Researcher: The target is holo-[acyl-carrier-protein] synthase: MIIGVGIDVVDIARFGETLHRTPALLDRLFTEEERGLGIASLAARFATKEALAKALGAPVGLHWTDARVVTNDDGKPSLEIGGSVQARANDLGVDSFHVSMSHDAGVASAIVIAEG

The starting minibinder is: SEERRIRRIKAALRRIKRRFAAARRRFARSGSSSRRIRIALRLIESVIEQVEELIEEFGEPGRNPEIILSLMEVLIAILEPVIAEAEELLAAQ

This is the structural model for those sequences.
């Protein structure tokens, strides 16, 4: 059963400018494992985390680093969650996620579907 | 073509919002504590809000209209069966 759906769209250049102006934001938004990625990949992961928050009902108190976007050898994205994100997923009865993310033509986009 | 697509999306959204409001009223009046109906109604509300945000972005300069339209069409397609299921569950109570 679908419990939540979230979509987000991020302008890659604007996202890069924001990180440049506020370098501490990198640490707030991304885990250590994610921070070494290129700006298009970071924008896609930010869009995915925004979409995830929407799929979980946009609650207060979600920590961005409690979710990590991981890719397998084929480049297929998935989510590893913990902390505040896991607690919210448990409250809603969510036990799995479907993730699609991409970047093209200067735009990163993502959809997250939460199921339980 | 884009003008036709946005008109269809807005019309579909209006219909879904009317059905959602009616379903929400029926659920409130039923006295039901059904978790399944509550989840469906919250999902519908969340997705409606996301479509409304995308409609605002569609009109903004520098946005990719094809991506925005496609995302709205996906969300509308998700909403249709969810609202139909909520209506069916309410009727079965």
């Amino acid at each position: 059963m679908i419990i939540g759906v979230g979509i987000d769209v991020v302008d890659i250049a604007r996202f890069g400018e924001t990180l440049h102006r506020t370098p501490a934001l990198l640490d707030r938004l991304f885990t250590e494992e994610e921070r070494g990625l290129g700006i298009a990949s970071l924008a896609a992961r930010f869009a995915t985390k925004e979409a995830l928050a929407k799929a979980l009902g946009a609650p207060v108190g979600l920590h961005w680093t409690d979710a990590r976007v991981v890719t397998n050898d084929d480049g297929k994205p998935s989510l590893e969650i913990g902390g505040s994100v896991q607690a919210r997923a448990n409250d809603l009865g969510v036990d799995s996620f479907h993730v699609s993310m991409s970047h093209d033509a200067g735009v990163a986009s993502a959809i997250v579907i939460a199921e339980g | 073509s884009e003008e036709r697509r946005i008109r269809r999306i807005k019309a579909a959204l209006r219909r879904i919002k009317r059905r959602f409001a009616a379903a929400r009223r029926r659920f409130a009046r039923s006295g039901s504590s059904s978790r399944r109906i509550r989840i469906a109604l919250r999902l519908i509300e969340s997705v409606i809000e996301q479509v409304e945000e995308l409609i605002e972005e569609f009109g903004e300069p520098g946005r990719n209209p094809e991506i925005i339209l496609s995302l709205m069409e996906v969300l509308i397609a998700i909403l249709e069966p969810v609202i139909a299921e909520a209506e069916e569950l309410l009727a079965a109570q």

Modeller: Every structure and outcome here is computed, and none comes from a measurement.

Researcher: Suppose L43→K/L71→S is introduced into the binder. What happens to binding?

Modeller: It probably weakens sharply, so the starting design remains the current lead. Binder L43, on helix 2, lies against target I2 through V5, while L71, on helix 3, grazes target I7 and V9. The candidate has no reliable pose. A charge on that greasy strand may be costly, but the serine could also contribute.

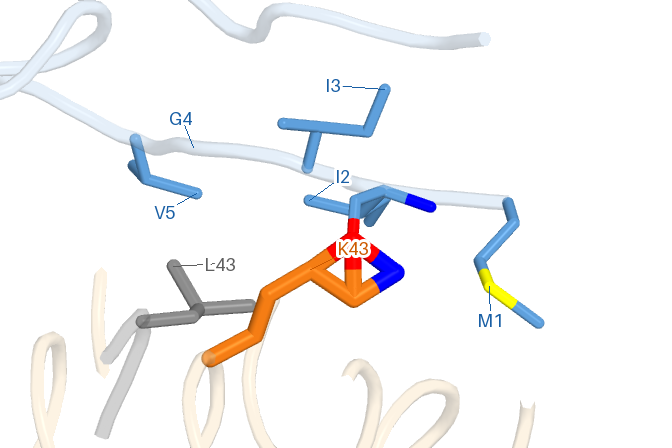
L43→K beside target M1 through V5, with the old side chain gray, the new one orange and target residues blue. The close-ups each come from a single predicted structure, whose polar contacts are dashed; a bond that most other predictions lack is treated as absent in the text.

Researcher: Would V74→T be expected to raise or lower binding?

Modeller: Raise it, most likely, and this candidate becomes the current lead. Threonine adds a hydroxyl at much the same size, but both helix 3 residues only brush target I111, leaving the gain unexplained.

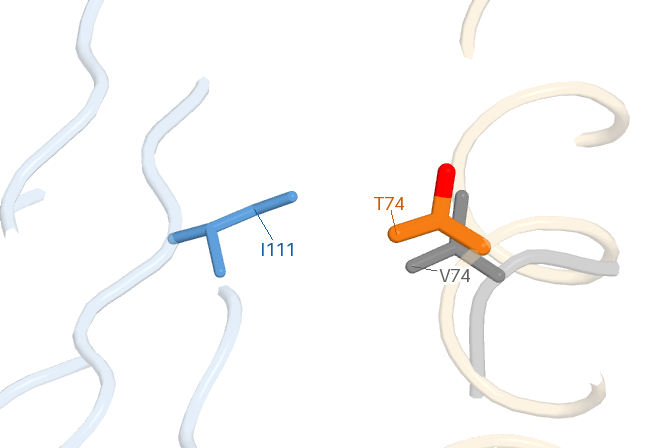
V74→T beside target I111.

Researcher: How does L71→W/I78→L affect affinity?

Modeller: No discernible effect is predicted, and neither change is kept. Tryptophan turns light contacts with target I7, V9 and S109 into close packing and reaches I111, while binder position 78 stays against target V5. Binder E53 gains a salt bridge to target K54, but L43 loses target I2. More contact need not mean a better design.

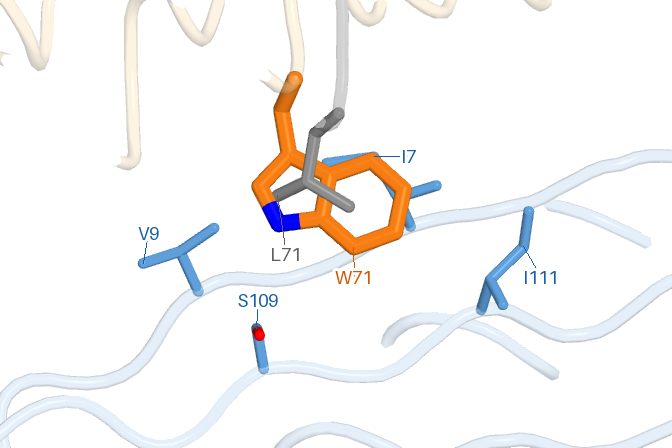
L71→W among target I7, V9, S109 and I111.

Researcher: Is the interaction likely to be reinforced by V47→E/L75→M?

Modeller: No, it is likely undermined severely, and both changes are dropped. In the current lead, V47 skims target V5 and L75 rests on target I7. The candidate cannot be placed with confidence. Burying glutamate beside a nonpolar strand is a plausible cause, though the methionine's effect cannot be separated.

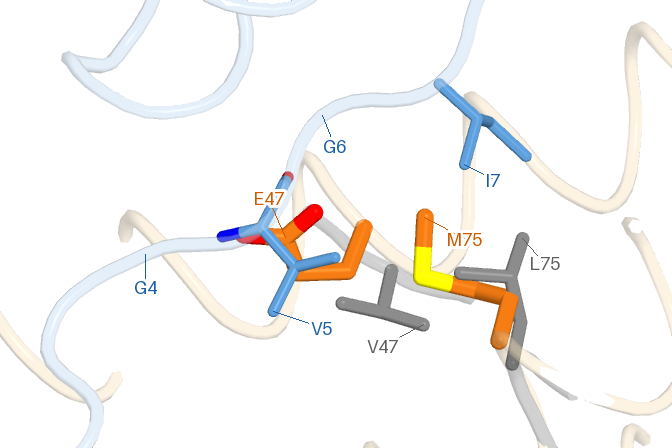
V47→E/L75→M beside target G4 through I7.

Researcher: Would E57→R/P65→K bind less well than the current lead?

Modeller: No, it is predicted to bind better, and both changes carry forward. Binder E57 has no stable contact, whereas arginine reaches from helix 2 to hydrogen-bond with the backbone of target V9. Position 65 has no steady partner either way, though removing proline may stabilize helix 3. Either change could be responsible.

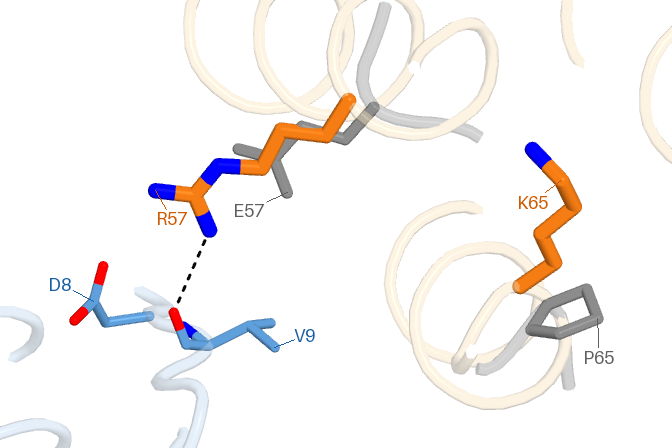
E57→R/P65→K with target D8 and V9.

Researcher: Where does K10→R/L43→V belong: stronger binder, weaker binder or no change?

Modeller: Stronger binder, by prediction, and it becomes the current lead. Binder L43 covers target I2, G4 and V5; the smaller valine sits on I2 and I3. Binder V47, Q50 and I67 now pack against target V5, I7 and S109 respectively, perhaps because the helices can settle differently. Binder I39 loses target I3, Q50 loses target K54, and R57 loses its hydrogen bond. Position 10, on helix 1, makes no lasting contact, so valine is the likelier contributor, though it is not isolated.

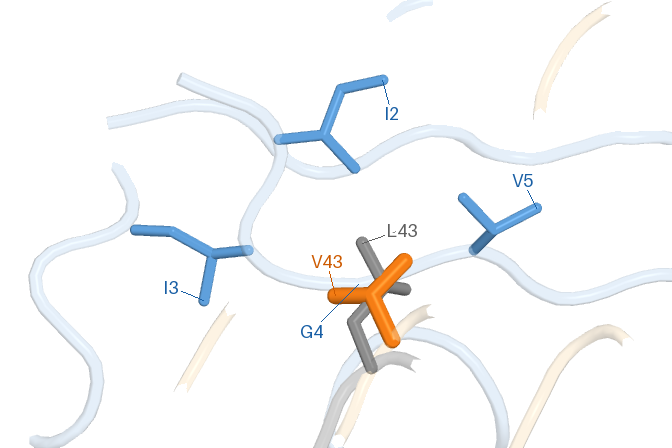
L43→V against target I2 through V5.

Researcher: What happens to binding with I39→A?

Modeller: It probably weakens, so I39 stays. This helix 2 isoleucine lies against target M1, which alanine hardly reaches, and binder R35 also loses its hydrogen bond to the backbone of target L92. Nonpolar bulk here seems to hold this end of the helix in place.

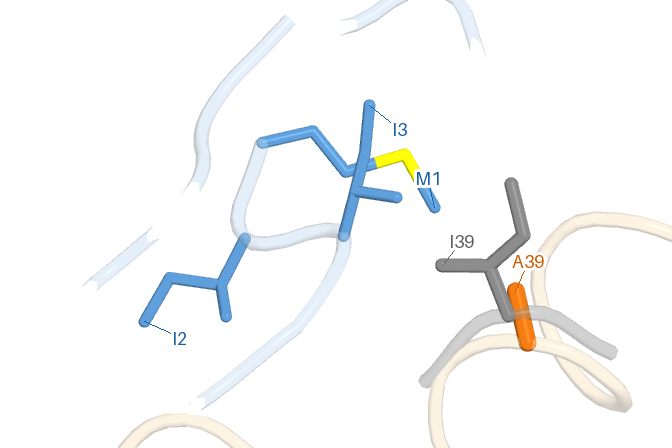
I39→A beside target M1, I2 and I3.

Researcher: Should Q50→F raise or lower binding relative to the current lead?

Modeller: Lower it greatly, most likely, so it is discarded. Binder Q50, on helix 2, hydrogen-bonds to the backbone of target V5 and I7 and packs against I7. With phenylalanine, no dependable pose emerges. Its ring cannot make those bonds and may leave the strand's polar groups without partners.

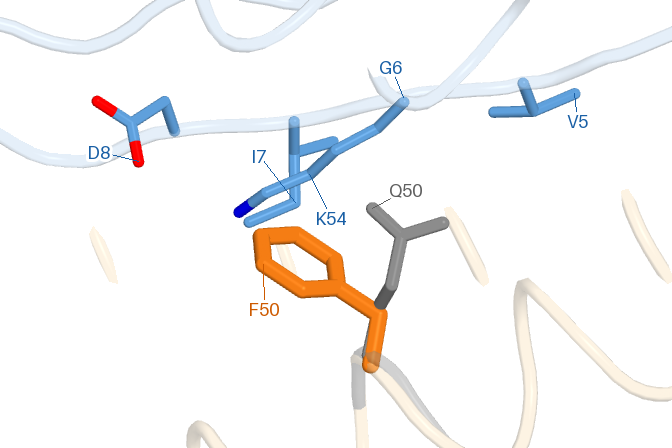
Q50→F laid onto the earlier design's pose, with target V5 through D8 and K54.

Researcher: Evaluate the effect of Q50→R/I78→V on affinity.

Modeller: Predicted affinity falls steeply, and the current lead stands. Arginine still touches target I7 but loses both backbone bonds. Binder I78 nestles against target V5 and I113, while valine only grazes those and I2. New packing elsewhere, on target I2, I3 and D104, does not compensate. Polarity alone apparently cannot replace glutamine's geometry, though the shortened side chain at 78 may also matter.

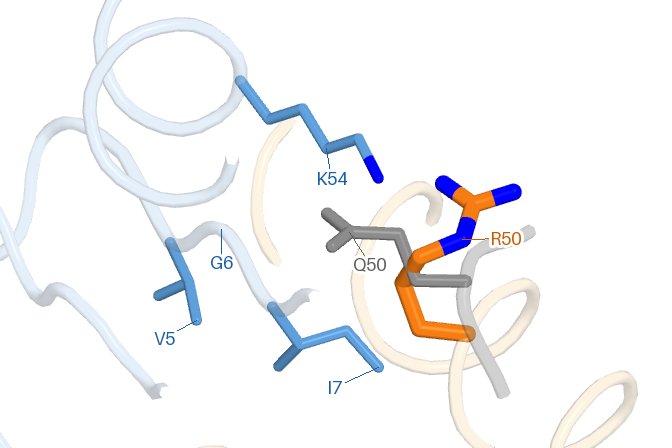
Q50→R beside target V5, G6, I7 and K54.

Researcher: Does V43→L/R57→E reinforce the interaction?

Modeller: No, it likely undermines it, and neither reversal is kept. Leucine returns to target I2, G4 and V5, and the packing gained by binder V47, Q50 and I67 disappears. Glutamate gives up arginine's faint contact with target V9, and binder R63 comes near the like charge of target R14. Both fit and charge may play a part.

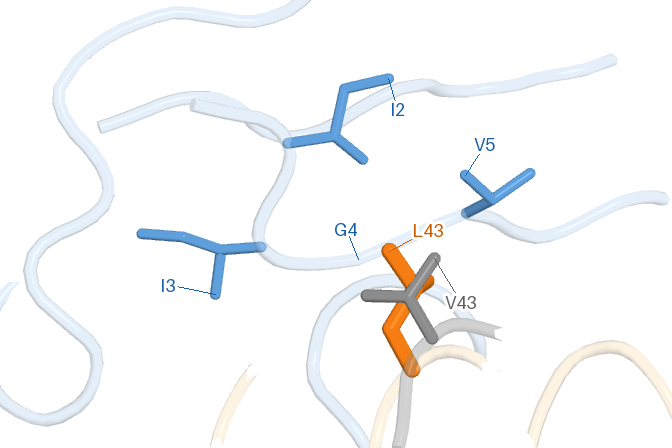
V43→L against target I2 through V5.

Researcher: Would N64→V/I68→Y bind less well?

Modeller: Yes, less well in the prediction, so both are set aside. The binder's loop residue N64 leans on target V107, a contact valine fails to hold. Tyrosine at 68 meets target V9, as isoleucine does. The lost loop contact may explain the drop, but the bulkier ring is not ruled out.

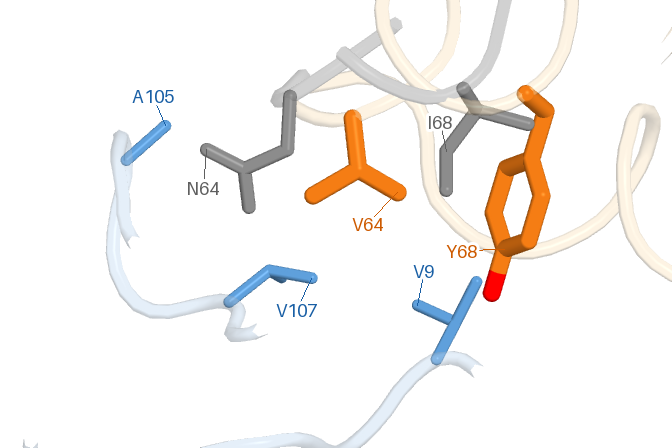
N64→V/I68→Y with target V9, A105 and V107.

Researcher: Is R35→H/F58→I stronger, weaker or unchanged?

Modeller: Weaker, as modelled, and it is not adopted. Histidine lacks arginine's reach and loses the bond to the backbone of target L92. Isoleucine loses the phenylalanine's contact with target V9. Binder I67 and I68 also slip off target S109 and V9, although R57 regains its backbone bond. Both ends of helix 2 lose an anchor, so either change could matter.

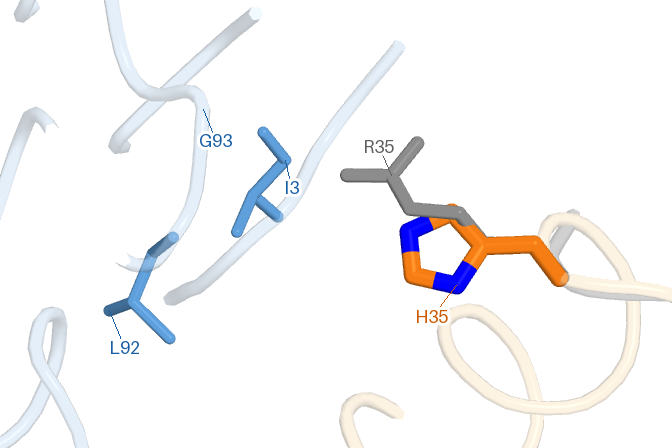
R35→H with target I3, L92 and G93.

Researcher: Suppose the binder carries V43→L/T74→V. What happens?

Modeller: Binding probably weakens, so V43 and T74 remain. With leucine, binder V47, Q50 and I67 again lose packing, although R57's hydrogen bond returns. In the current lead, T74 sits snugly against target I111, which valine only brushes. The cost cannot be divided between the two changes.

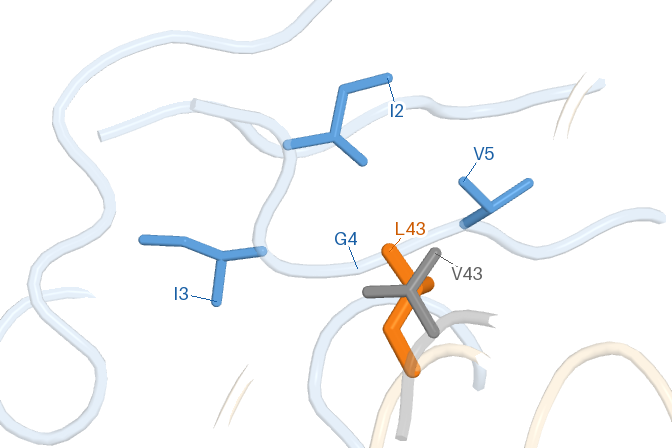
V43→L beside target I2, I3, G4 and V5.

Researcher: Would A40→D/V43→L raise or lower binding?

Modeller: Lower it, most likely, and the current lead holds. Binder position 40 has no steady contact as alanine or aspartate, while the same three packing contacts vanish. That recurring pattern suggests leucine is too long at 43, although it always comes with a second change.

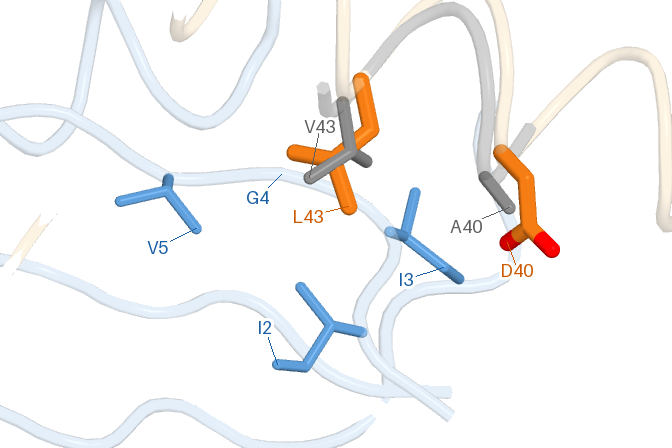
A40→D/V43→L with target I2 through V5.

Researcher: What does I39→V do to affinity?

Modeller: Nothing discernible is predicted, so I39 is retained. Valine keeps target M1 and adds I3, while binder I78 loses target I113. Unlike alanine, a branched nonpolar side chain appears large enough here.

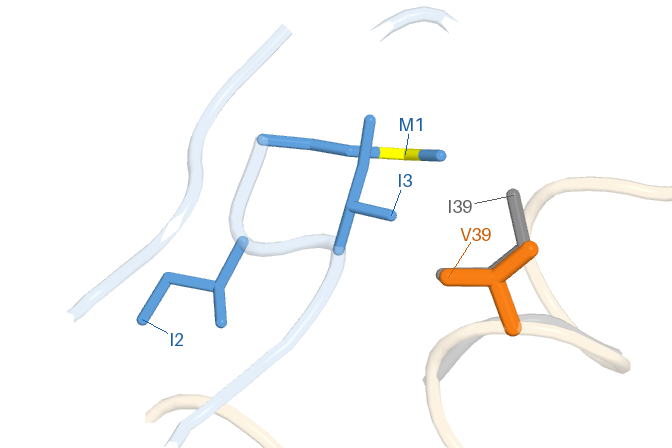
I39→V beside target M1, I2 and I3.

Researcher: Is R42→M/Q50→Y likely to reinforce the interaction?

Modeller: No, it likely undermines it badly, and neither is kept. No trustworthy pose is found. Binder R42 has no stable contact to lose, so suspicion falls on tyrosine displacing Q50's backbone bonds to target V5 and I7, consistent with Q50→F alone.

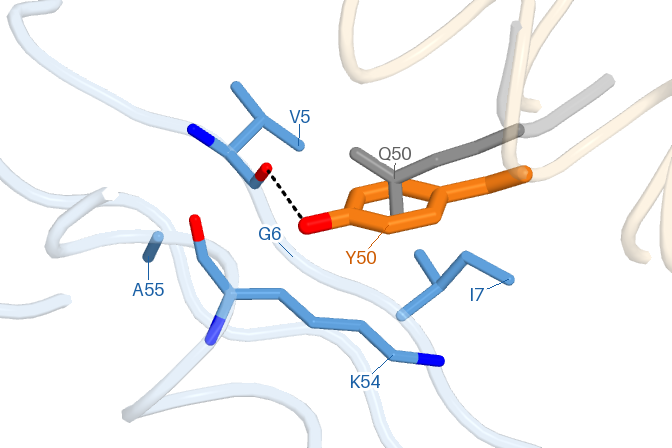
Q50→Y with target V5, G6, I7, K54 and A55.

Researcher: Which design comes out best overall?

Modeller: The one carrying K10→R/L43→V/E57→R/P65→K/V74→T, predicted to bind far better than the start: SEERRIRRIRAALRRIKRRFAAARRRFARSGSSSRRIRIALRVIESVIEQVEELIERFGEPGRNKEIILSLMETLIAILEPVIAEAEELLAAQ

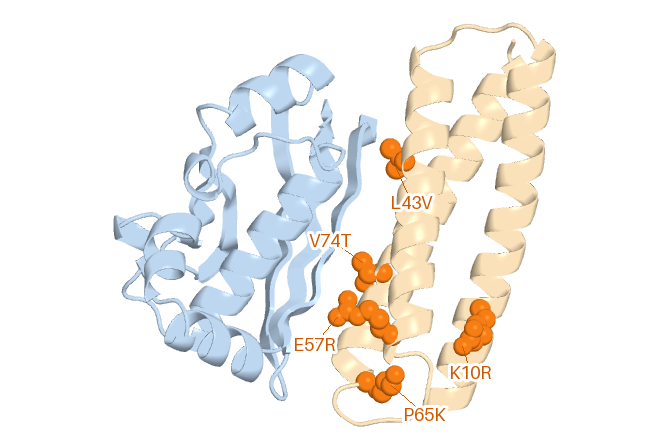
The final complex, with the target pale blue, the binder pale orange and side chains that differ from the start as orange spheres.

Researcher: What does this target want from a binder?

Modeller: The predictions favor two helices laying nonpolar side chains across the target's strands, with binder Q50 hydrogen-bonding to the backbone of target V5 and I7. On helix 2, they favor isoleucine or valine at 39 for target M1, and apparently compact valines at 43 and 47 for target I2, I3 and V5. Long R35 reaches the backbone of target L92, and aromatic F58 covers target V9.

Binder N64 and I67 meet target V107, while L54, I68, L71, T74, L75 and I78 cover the hydrophobic patch of target V5, I7, V9, I111 and I113. The predictions argue against aromatic rings at 50 and alanine at 39. Paired changes also warn, less conclusively, against charges at 43, 47 or 50 and leucine at 43.